# Nanobody design review: XisI protein

The target is the XisI protein from Cyanophyceae.

Target sequence: MDRLDQQREAIHSVLQAHLQIAERNRDRTPIETFALTNAATDDYFLLATDYKAGQRVYGVLVHLRLHDGKIVVEQNNVEDFIEDLIDLGVPEDELVTGSEPGDRAPRQISV

Starting nanobody, numbered sequentially along the chain: EVQLVESGGGLVQAGGSLRLSCVASGISSSYEGMAWYRQPPGNERDWVATIIVNIISYADSVKGRFTVSRDNAKNTLYLQMNSLEPEDTATYYCWDMKHSIWGQGTLVTVSS

The predicted pose of the binder on its target:
Amino acid sequence: MDRLDQQREAIHSVLQAHLQIAERNRDRTPIETFALTNAATDDYFLLATDYKAGQRVYGVLVHLRLHDGKIVVEQNNVEDFIEDLIDLGVPEDELVTGSEPGDRAPRQISV
Amino acid sequence: EVQLVESGGGLVQAGGSLRLSCVASGISSSYEGMAWYRQPPGNERDWVATIIVNIISYADSVKGRFTVSRDNAKNTLYLQMNSLEPEDTATYYCWDMKHSIWGQGTLVTVSS
């Protein structure tokens, strides 16, 4: 299994573990938690959502990206998420903190 | 170890305000989910409010009167209670979703 596949498997495993925490607490709050993943861009989110005054709102618990052999932690509000990745075999030197704009090539925008 | 300690309860007249605090220890900065519950005398614990990240949800009975906030630097969750009514009399508990732990509670008594 190549390193990129190992990184993806680790991310999916940790996301699933935290989704199970949300499922155990589903009856205790109207706030919902879900994962949103895009394998084409290697973007991985754990999101919270609720309805507020007739409008859907969102909050980001986790946002990870795979870029240039690294797991880029763009946002992490989940205790032990990173440690859980390391425990699953992700080397610490593959984990980097979130980056300023431009870490990924910008998509071309039509004007 | 993870511990939750509530404070700020007391006796207040109807129409008054109180601010409760829940100080977390053994947890680094976390937005994973915390909640306020209350247990009126002789009754079950009722849900009051939940915060996950920047999303806050309230029970209908407290909407517009109660406000949750968080100070991550102090690992503290707050409950600002305004326009208190005698029906708000209860022991107030904070709860952490990930660890499924409760604080010991702080008593709020609202007199008419």
């Amino acid at each position: 299994m190549d390193r990129l596949d190992q990184q993806r498997e680790a991310i999916h495993s940790v996301l699933q573990a935290h989704l199970q925490i949300a499922e155990r607490n589903r009856d205790r709050t109207p706030i919902e938690t879900f994962a949103l993943t895009n394998a084409a861009t290697d973007d991985y989110f754990l999101l919270a959502t609720d309805y507020k005054a007739g409008q859907r709102v969102y909050g980001v618990l986790v946002h990870l990206r795979l870029h240039d052999g690294k797991i880029v932690v763009e946002q992490n509000n989940v205790e032990d998420f990173i440690e859980d990745l390391i425990d699953l075999g992700v080397p610490e030197d593959e984990l980097v903190t979130g980056s300023e704009p431009g870490d990924r090539a910008p998509r071309q925008i039509s004007v | 170890e993870v511990q939750l300690v509530e404070s700020g309860g007391g006796l207040v007249q109807a129409g008054g305000s109180l601010r409760l605090s829940c100080v977390a220890s053994g947890i680094s900065s976390s937005y994973e989910g915390m909640a306020w519950y209350r247990q009126p005398p002789g009754n079950e614990r009722d849900w009051v409010a939940t915060i996950i990240v920047n999303i806050i949800s309230y029970a209908d009975s407290v909407k517009g009167r109660f406000t949750v906030s968080r100070d991550n630097a102090k690992n503290t969750l707050y409950l600002q209670m305004n326009s208190l009514e005698p029906e708000d009399t209860a022991t107030y508990y904070c709860w952490d979703m990930k660890h499924s732990i409760w604080g010991q509670g702080t008593l709020v008594t609202v007199s008419s």

All structures and outcomes here are computed, so every statement about binding is a prediction rather than a measurement.

## Step 1: p.Ile56Glu and p.His99Arg

The starting nanobody is the first reference, the best design so far, on which mutations are made. Its Ile56 (CDR2) grazes target Ile31 and Asp50, and its His99 (CDR3) grazes target Glu79. Predicted binding is about the same, so the reference stays. Glu56 remains peripheral and Arg99 finds no steady partner, suggesting that neither position contributes much.

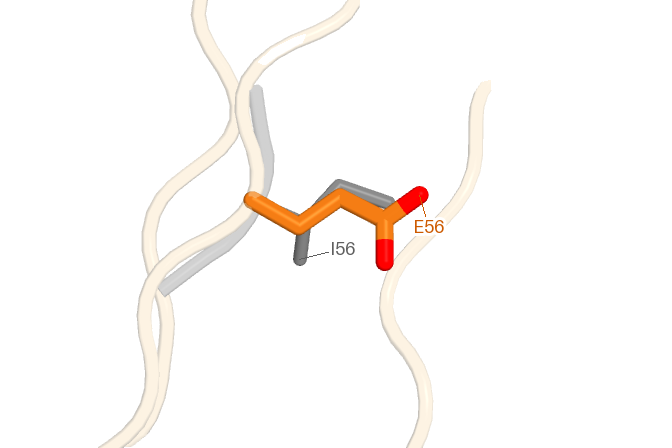
The p.Ile56Glu site, with the old side chain gray and the new one orange; target residues, blue in these close-ups, are too distant to appear. The close-ups each come from a single predicted structure, whose polar contacts are dashed; the discussion ignores those that don't recur across predictions.

## Step 2: p.Thr50Met and p.Ile55Phe

In CDR2, Thr50 rests on target Thr29 and Ile31, while Ile55 nestles among target Ile31, Ala48 to Asp50, and Val57 to Gly59. Predicted binding is far weaker, and the pair is dropped. No reliable complex emerges. Either larger side chain could crowd this closely packed patch.

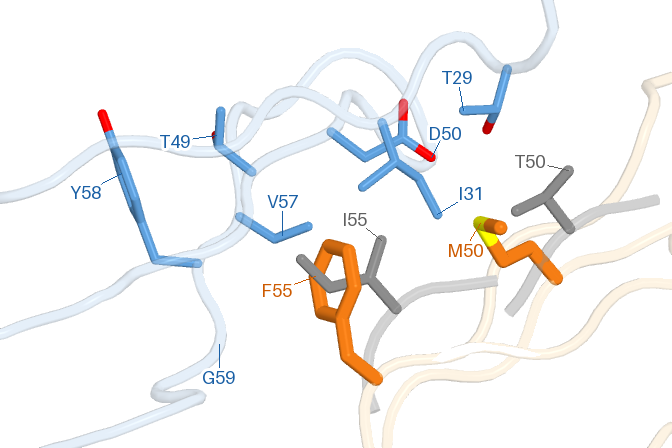
p.Thr50Met and p.Ile55Phe, with target Thr29, Ile31, Asp50 and Val57 to Gly59.

## Step 3: p.Ile52Phe

Ile52 of CDR2 sits against a hydrophobic cluster of target Ile31, Ala48 and Leu61. The mutation is computed to be highly unfavorable and is discarded. The nanobody can no longer be placed with confidence. Since phenylalanine is also hydrophobic, the likely problem is the size and shape of its ring.

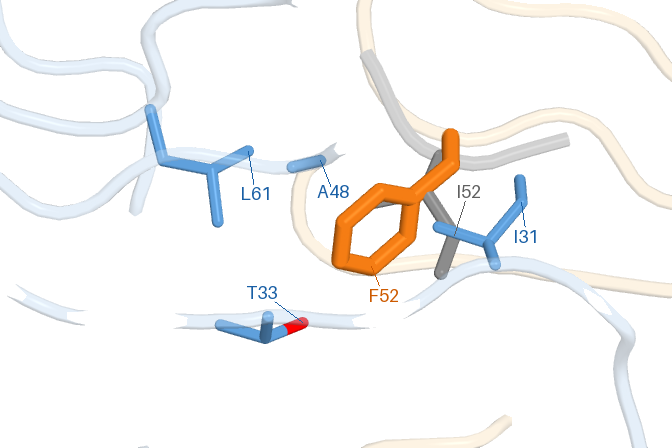
p.Ile52Phe, with target Ile31, Thr33, Ala48 and Leu61.

## Step 4: p.Glu32Pro

Glu32 in CDR1 lies against target Val78 and Glu79, hydrogen-bonding to the latter's backbone despite their like charges. Predicted binding is weaker, so the glutamate stays. Pro32 only brushes target Ile21, and binder Tyr31 loses its packing on target Asn77. Losing the hydrogen bond and constraining the loop probably outweigh any relief of charge repulsion.

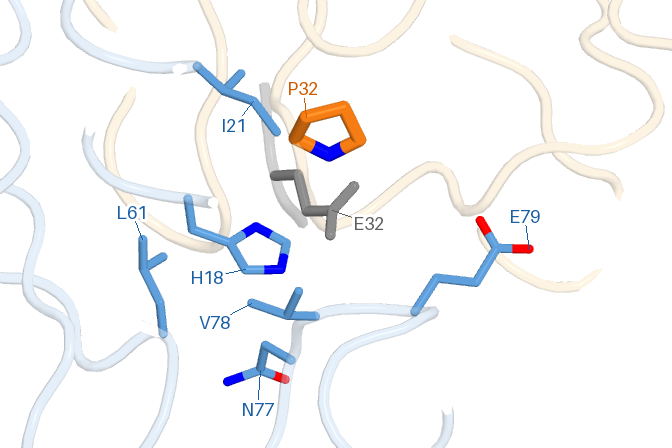
p.Glu32Pro, with target His18, Ile21 and Asn77 to Glu79.

## Step 5: p.Met97Ile and p.His99Asn

In CDR3, Met97 leans on Asn25 of a target helix, and His99 is at the fringe of target Glu79. The pair is computed to be unfavorable and is not kept. Ile97 still meets target Asn25, Asn99 has no lasting contact, and binder Ile52 loses touch with target Ala48. These small shifts do not reveal which mutation is responsible.

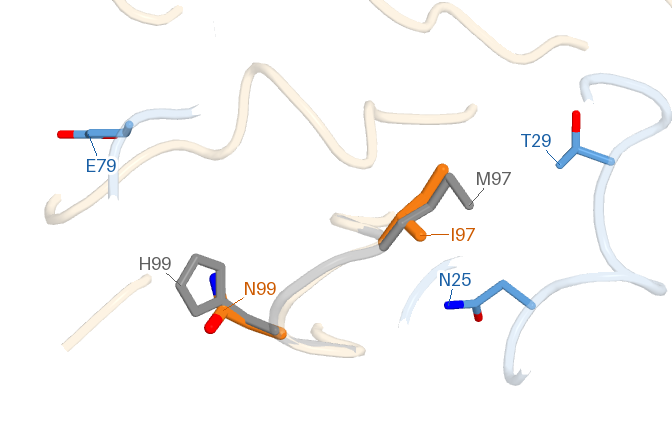
p.Met97Ile and p.His99Asn, with target Asn25, Thr29 and Glu79.

## Step 6: p.Tyr31Asn and p.Met97Ile

Tyr31 in CDR1 packs against target Asn77, and their backbones share a hydrogen bond. Met97 contacts target Asn25. Predicted binding is essentially unchanged, and so is the reference. Both new residues keep the packing partners, although the backbone bond goes. The aromatic ring at binder position 31 appears dispensable.

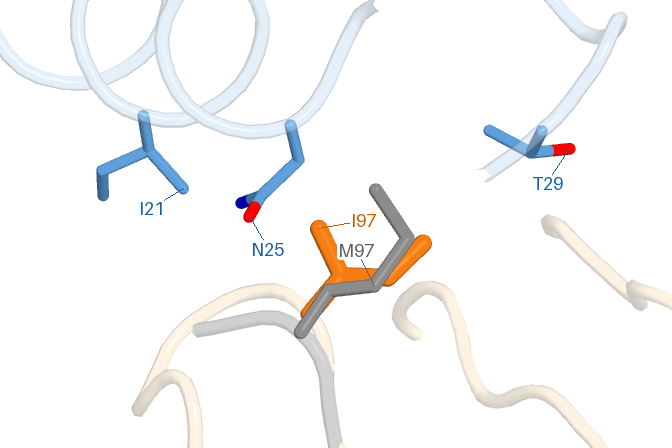
p.Met97Ile, with target Ile21, Asn25 and Thr29.

## Step 7: p.Asn54Tyr and p.Ser57Arg

In CDR2, Asn54 skims the target strand from Tyr58 to Val60. Ser57 touches target Pro30 and Ile31 and hydrogen-bonds to target Asp50. The pair is computed to be neutral and is set aside. Tyr54 rests on target Gly59 and bonds to the Val60 backbone, while Arg57 forms a salt bridge with target Asp50. The cost of desolvating and ordering larger side chains may cancel these gains.

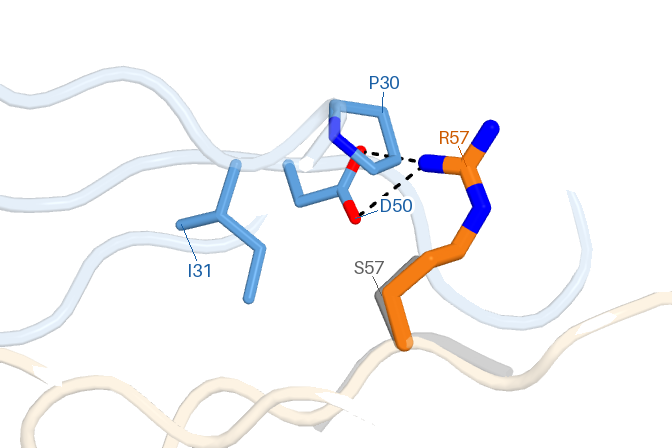
p.Ser57Arg, with target Pro30, Ile31 and Asp50.

## Step 8: p.Thr50Ile and p.Lys98Glu

Thr50 contacts target Thr29 and Ile31. Lys98 in CDR3 lies along target Ile21, bonds to the Glu79 backbone and forms a salt bridge with Asp80. Predicted binding is much weaker, and both mutations are abandoned. Ile50 keeps the same neighbors. Glu98 makes backbone hydrogen bonds but puts a negative charge beside target Glu79 and Asp80. Trading attraction for repulsion is the likeliest cause, though Ile50 may contribute.

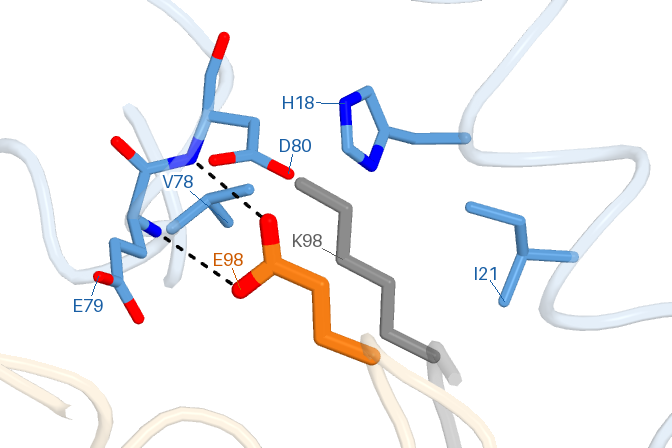
p.Lys98Glu, with target His18, Ile21 and Val78 to Asp80.

## Step 9: p.Ser30Asn and p.Val53Arg

Ser30 in CDR1 has only glancing contact with target Asn77 and Glu79, while Val53 in CDR2 sits on target Val60 and Leu61. The combination is computed to be strongly unfavorable, leaving the reference in place. The model finds no dependable binding arrangement. A long, charged arginine plausibly fits badly on this nonpolar surface, but its effect is not separated from that of Asn30.

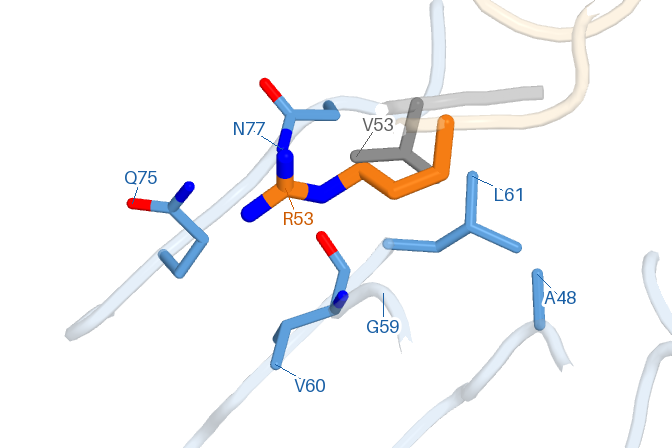
p.Val53Arg, with the variant laid onto the earlier pose beside target Ala48, Gly59 to Leu61, and Asn77.

## Step 10: p.Tyr31Lys and p.Ile52Tyr

Tyr31 engages target Asn77, and Ile52 contacts target Ile31, Ala48 and Leu61. Predicted binding is far weaker, so neither mutation is retained. Lys31 stays on target Asn77 and bonds to the Asn76 backbone. Tyr52 reaches the same cluster, but binder Val53 and Ser57 lose target Val60 and Pro30, respectively. Given step 3, the ring at position 52 is the main suspect.

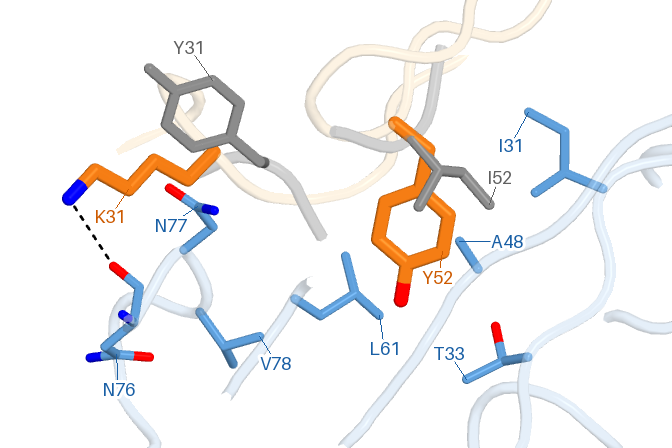
p.Tyr31Lys and p.Ile52Tyr, with target Ile31, Ala48, Leu61 and Asn76 to Val78.

## Step 11: p.Tyr31Arg and p.Trp95Ser

Tyr31 lies against target Asn77, and Trp95 in CDR3 against target Asn25 and Arg28. Predicted binding hardly changes, and the reference stands. Neither new residue holds a steady contact, while binder Met97 gains a hydrogen bond from its backbone to target Asn25. That bond may compensate, or the two aromatic side chains may contribute little.

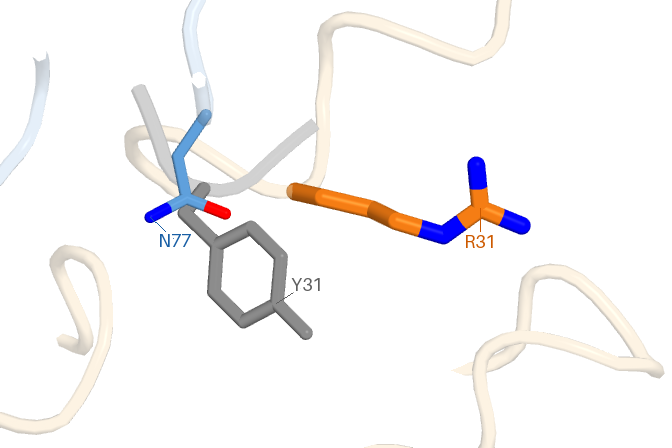
p.Tyr31Arg, with target Asn77.

## Step 12: p.Thr50Arg and p.Met97Leu

Thr50 sits against target Thr29 and Ile31, and Met97 against target Asn25. Predicted binding is much weaker, and the variant is discarded. No credible complex is modelled. All three larger replacements for Thr50 have now accompanied large losses, suggesting limited room, although each came with a second mutation.

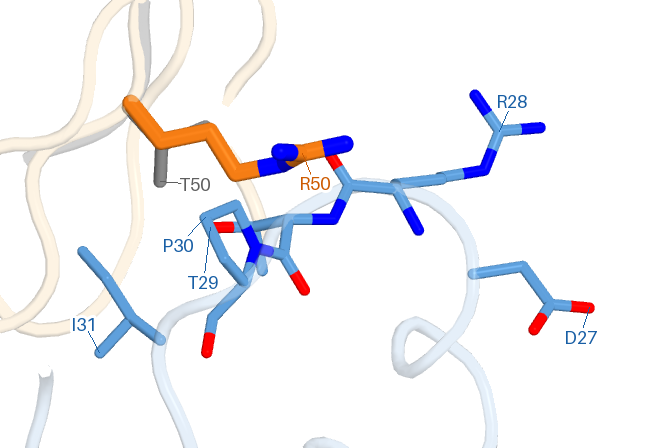
p.Thr50Arg, with the variant laid onto the earlier pose beside target Asp27 to Ile31.

## Step 13: p.Tyr31Asn and p.Met97Leu

Tyr31 has its packing and backbone bond with target Asn77, and Met97 rests on target Asn25. Predicted binding is stronger, and this variant becomes the reference. Asn31 keeps the packing alone, while Leu97 both contacts target Asn25 and hydrogen-bonds to it through its own backbone.

The design differs from step 6 only in having leucine for isoleucine, so leucine is preferred in this setting. Branching farther from the backbone may let it settle better against the target helix. The result also points to Arg50 as the problem in step 12.

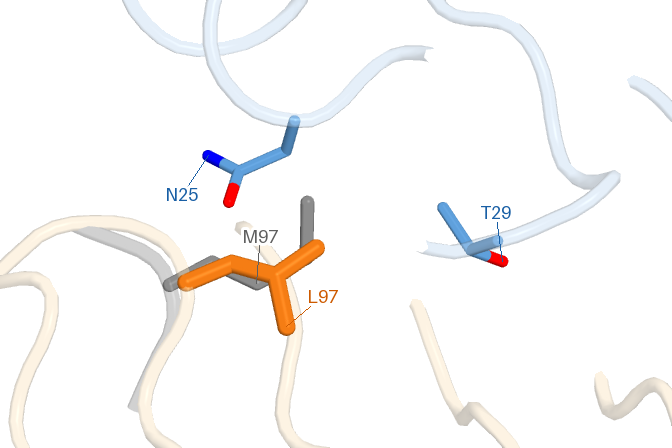
p.Met97Leu, with target Asn25 and Thr29.

## Step 14: p.Ile55Phe and p.Leu97Ser

Ile55 spans target Ile31, Ala48, Asp50 and Val57 to Gly59, while Leu97 holds target Asn25. The pair is computed to be very unfavorable and is dropped. Phe55 retains only target Val57 to Gly59, Ser97 moves to target Ile31, and binder Ile52 loses target Leu61. The nanobody appears to shift, perhaps because the ring does not fit, the leucine is missing, or both.

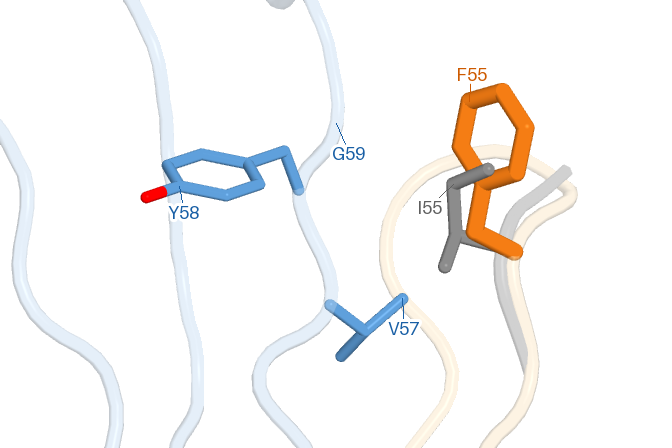
p.Ile55Phe, with the old binder laid onto the new pose beside target Val57 to Gly59.

## Step 15: p.Ser28His and p.Ser100Asp

Ser28 in CDR1 just reaches target Glu79, and Ser100 in CDR3 has no consistent partner. The pair is computed to be favorable, and both mutations enter the reference. His28 remains marginal, but Asp100 forms a salt bridge with target Arg28. Binder Asn31 and Asn54 also gain hydrogen bonds to target Asn77 and the Tyr58 backbone, respectively. The new charge pair is the most plausible explanation, though it is not tested alone.

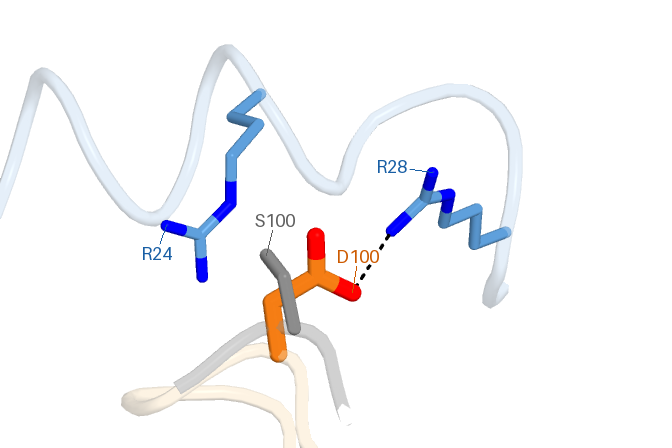
p.Ser100Asp, with target Arg24 and Arg28.

## Step 16: p.Ser29Leu

In the current reference, Ser29 of CDR1 packs against target Val78 and Glu79 and hydrogen-bonds with Glu79 and the Asn77 backbone. Predicted binding is stronger, so this variant is the new reference.

Leu29 itself makes no steady target contact. Instead, binder His28 now bonds to target Glu79, binder Asn31 switches its bond to the backbone of target Asn77, and binder Glu32 trades the target's Glu79 backbone for His18. The benefit is probably indirect, arising from a rearranged CDR1.

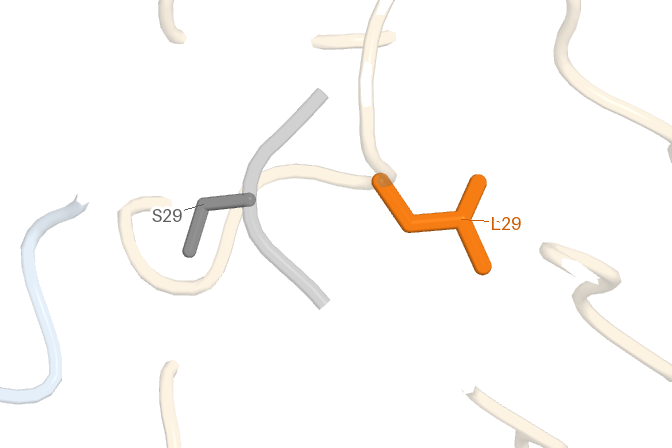
p.Ser29Leu, with the old binder laid onto the new pose and no target residue near enough to draw.

## Step 17: p.His28Asn

Binder His28 lies against target Glu79 and hydrogen-bonds to it. The mutation is computed to be neutral, and histidine stays. Asn28 reproduces both contacts, suggesting that a hydrogen-bond donor suffices and the ring is optional.

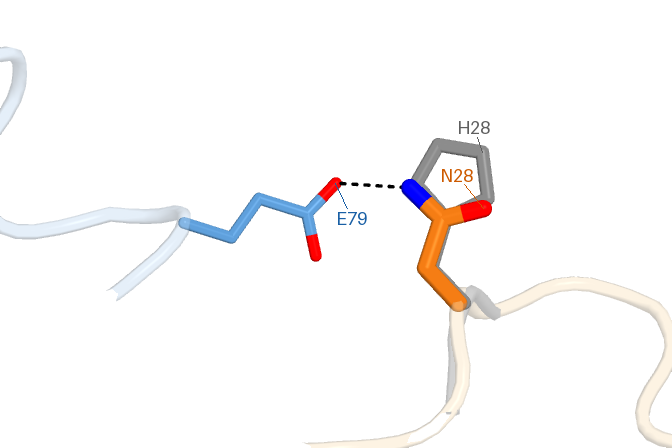
p.His28Asn, with target Glu79.

## Step 18: p.Ile52Val and p.Asp100Ser

Ile52 contacts target Ile31, Ala48 and Leu61, and Asp100 pairs with target Arg28. Predicted binding is weaker, so the reference is retained. Val52 keeps all three neighbors, but Ser100 merely brushes target Arg24, and binder Leu97 loses its contact with target Arg28. The missing salt bridge is a likely cause, consistent with step 15, although looser packing by valine may add to it.

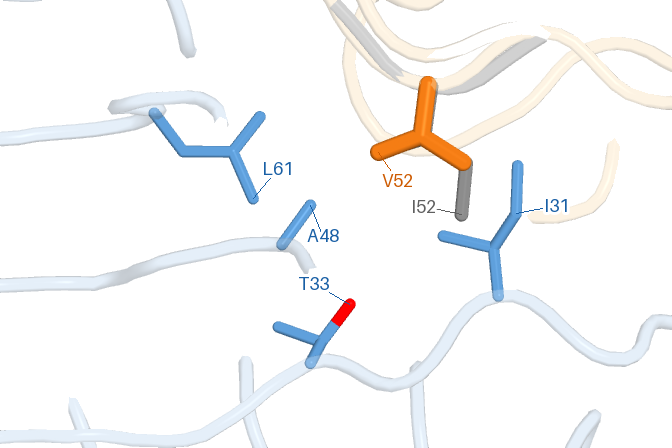
p.Ile52Val, with target Ile31, Thr33, Ala48 and Leu61.

## What the predictions favor

The best design is the reference from step 16, carrying p.Ser28His, p.Ser29Leu, p.Tyr31Asn, p.Met97Leu and p.Ser100Asp. Its predicted binding is far stronger than that of the starting nanobody, and its interface is modelled with confidence.

Final sequence: EVQLVESGGGLVQAGGSLRLSCVASGIHLSNEGMAWYRQPPGNERDWVATIIVNIISYADSVKGRFTVSRDNAKNTLYLQMNSLEPEDTATYYCWDLKHDIWGQGTLVTVSS

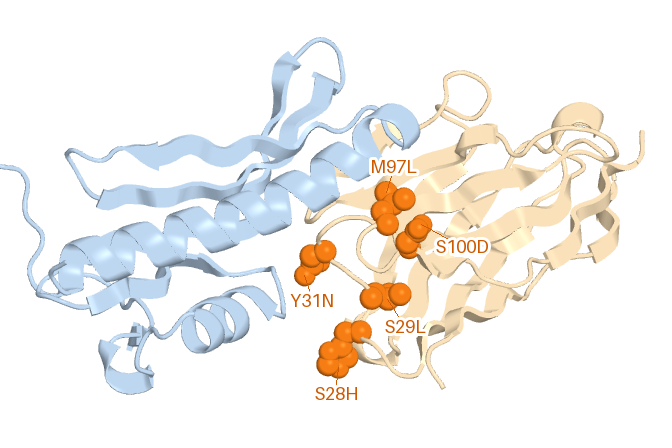
The final complex, with the target pale blue, the binder pale orange and side chains that differ from the start as orange spheres.

In CDR2, the predictions favor compact side chains: Ile52, Val53 and Ile55 covering target Ile31, Ala48, Val57 to Gly59, and Leu61, with Thr50 bonding to target Thr29. In the framework, Trp47 rests on target Pro30 and Tyr37 bonds to the backbone of target Arg28, though neither was varied.

In CDR3, they favor leucine at 97 against target Asn25 and Arg28, flanked by complementary charges: Lys98 for target Asp80 and Asp100 for target Arg28. In CDR1, they favor a hydrogen-bond donor at 28 for target Glu79, Glu32 near target His18, and leucine at 29, apparently to shape the loop. Binder positions 31, 54, 56, 57 and 95 appear more tolerant.

The clearest things to avoid are phenylalanine at binder position 52 and proline at 32, each computed to be unfavorable on its own. Paired mutations also argue against larger residues at 50, tyrosine at 52, arginine at 53, phenylalanine at 55 and a negative charge at 98.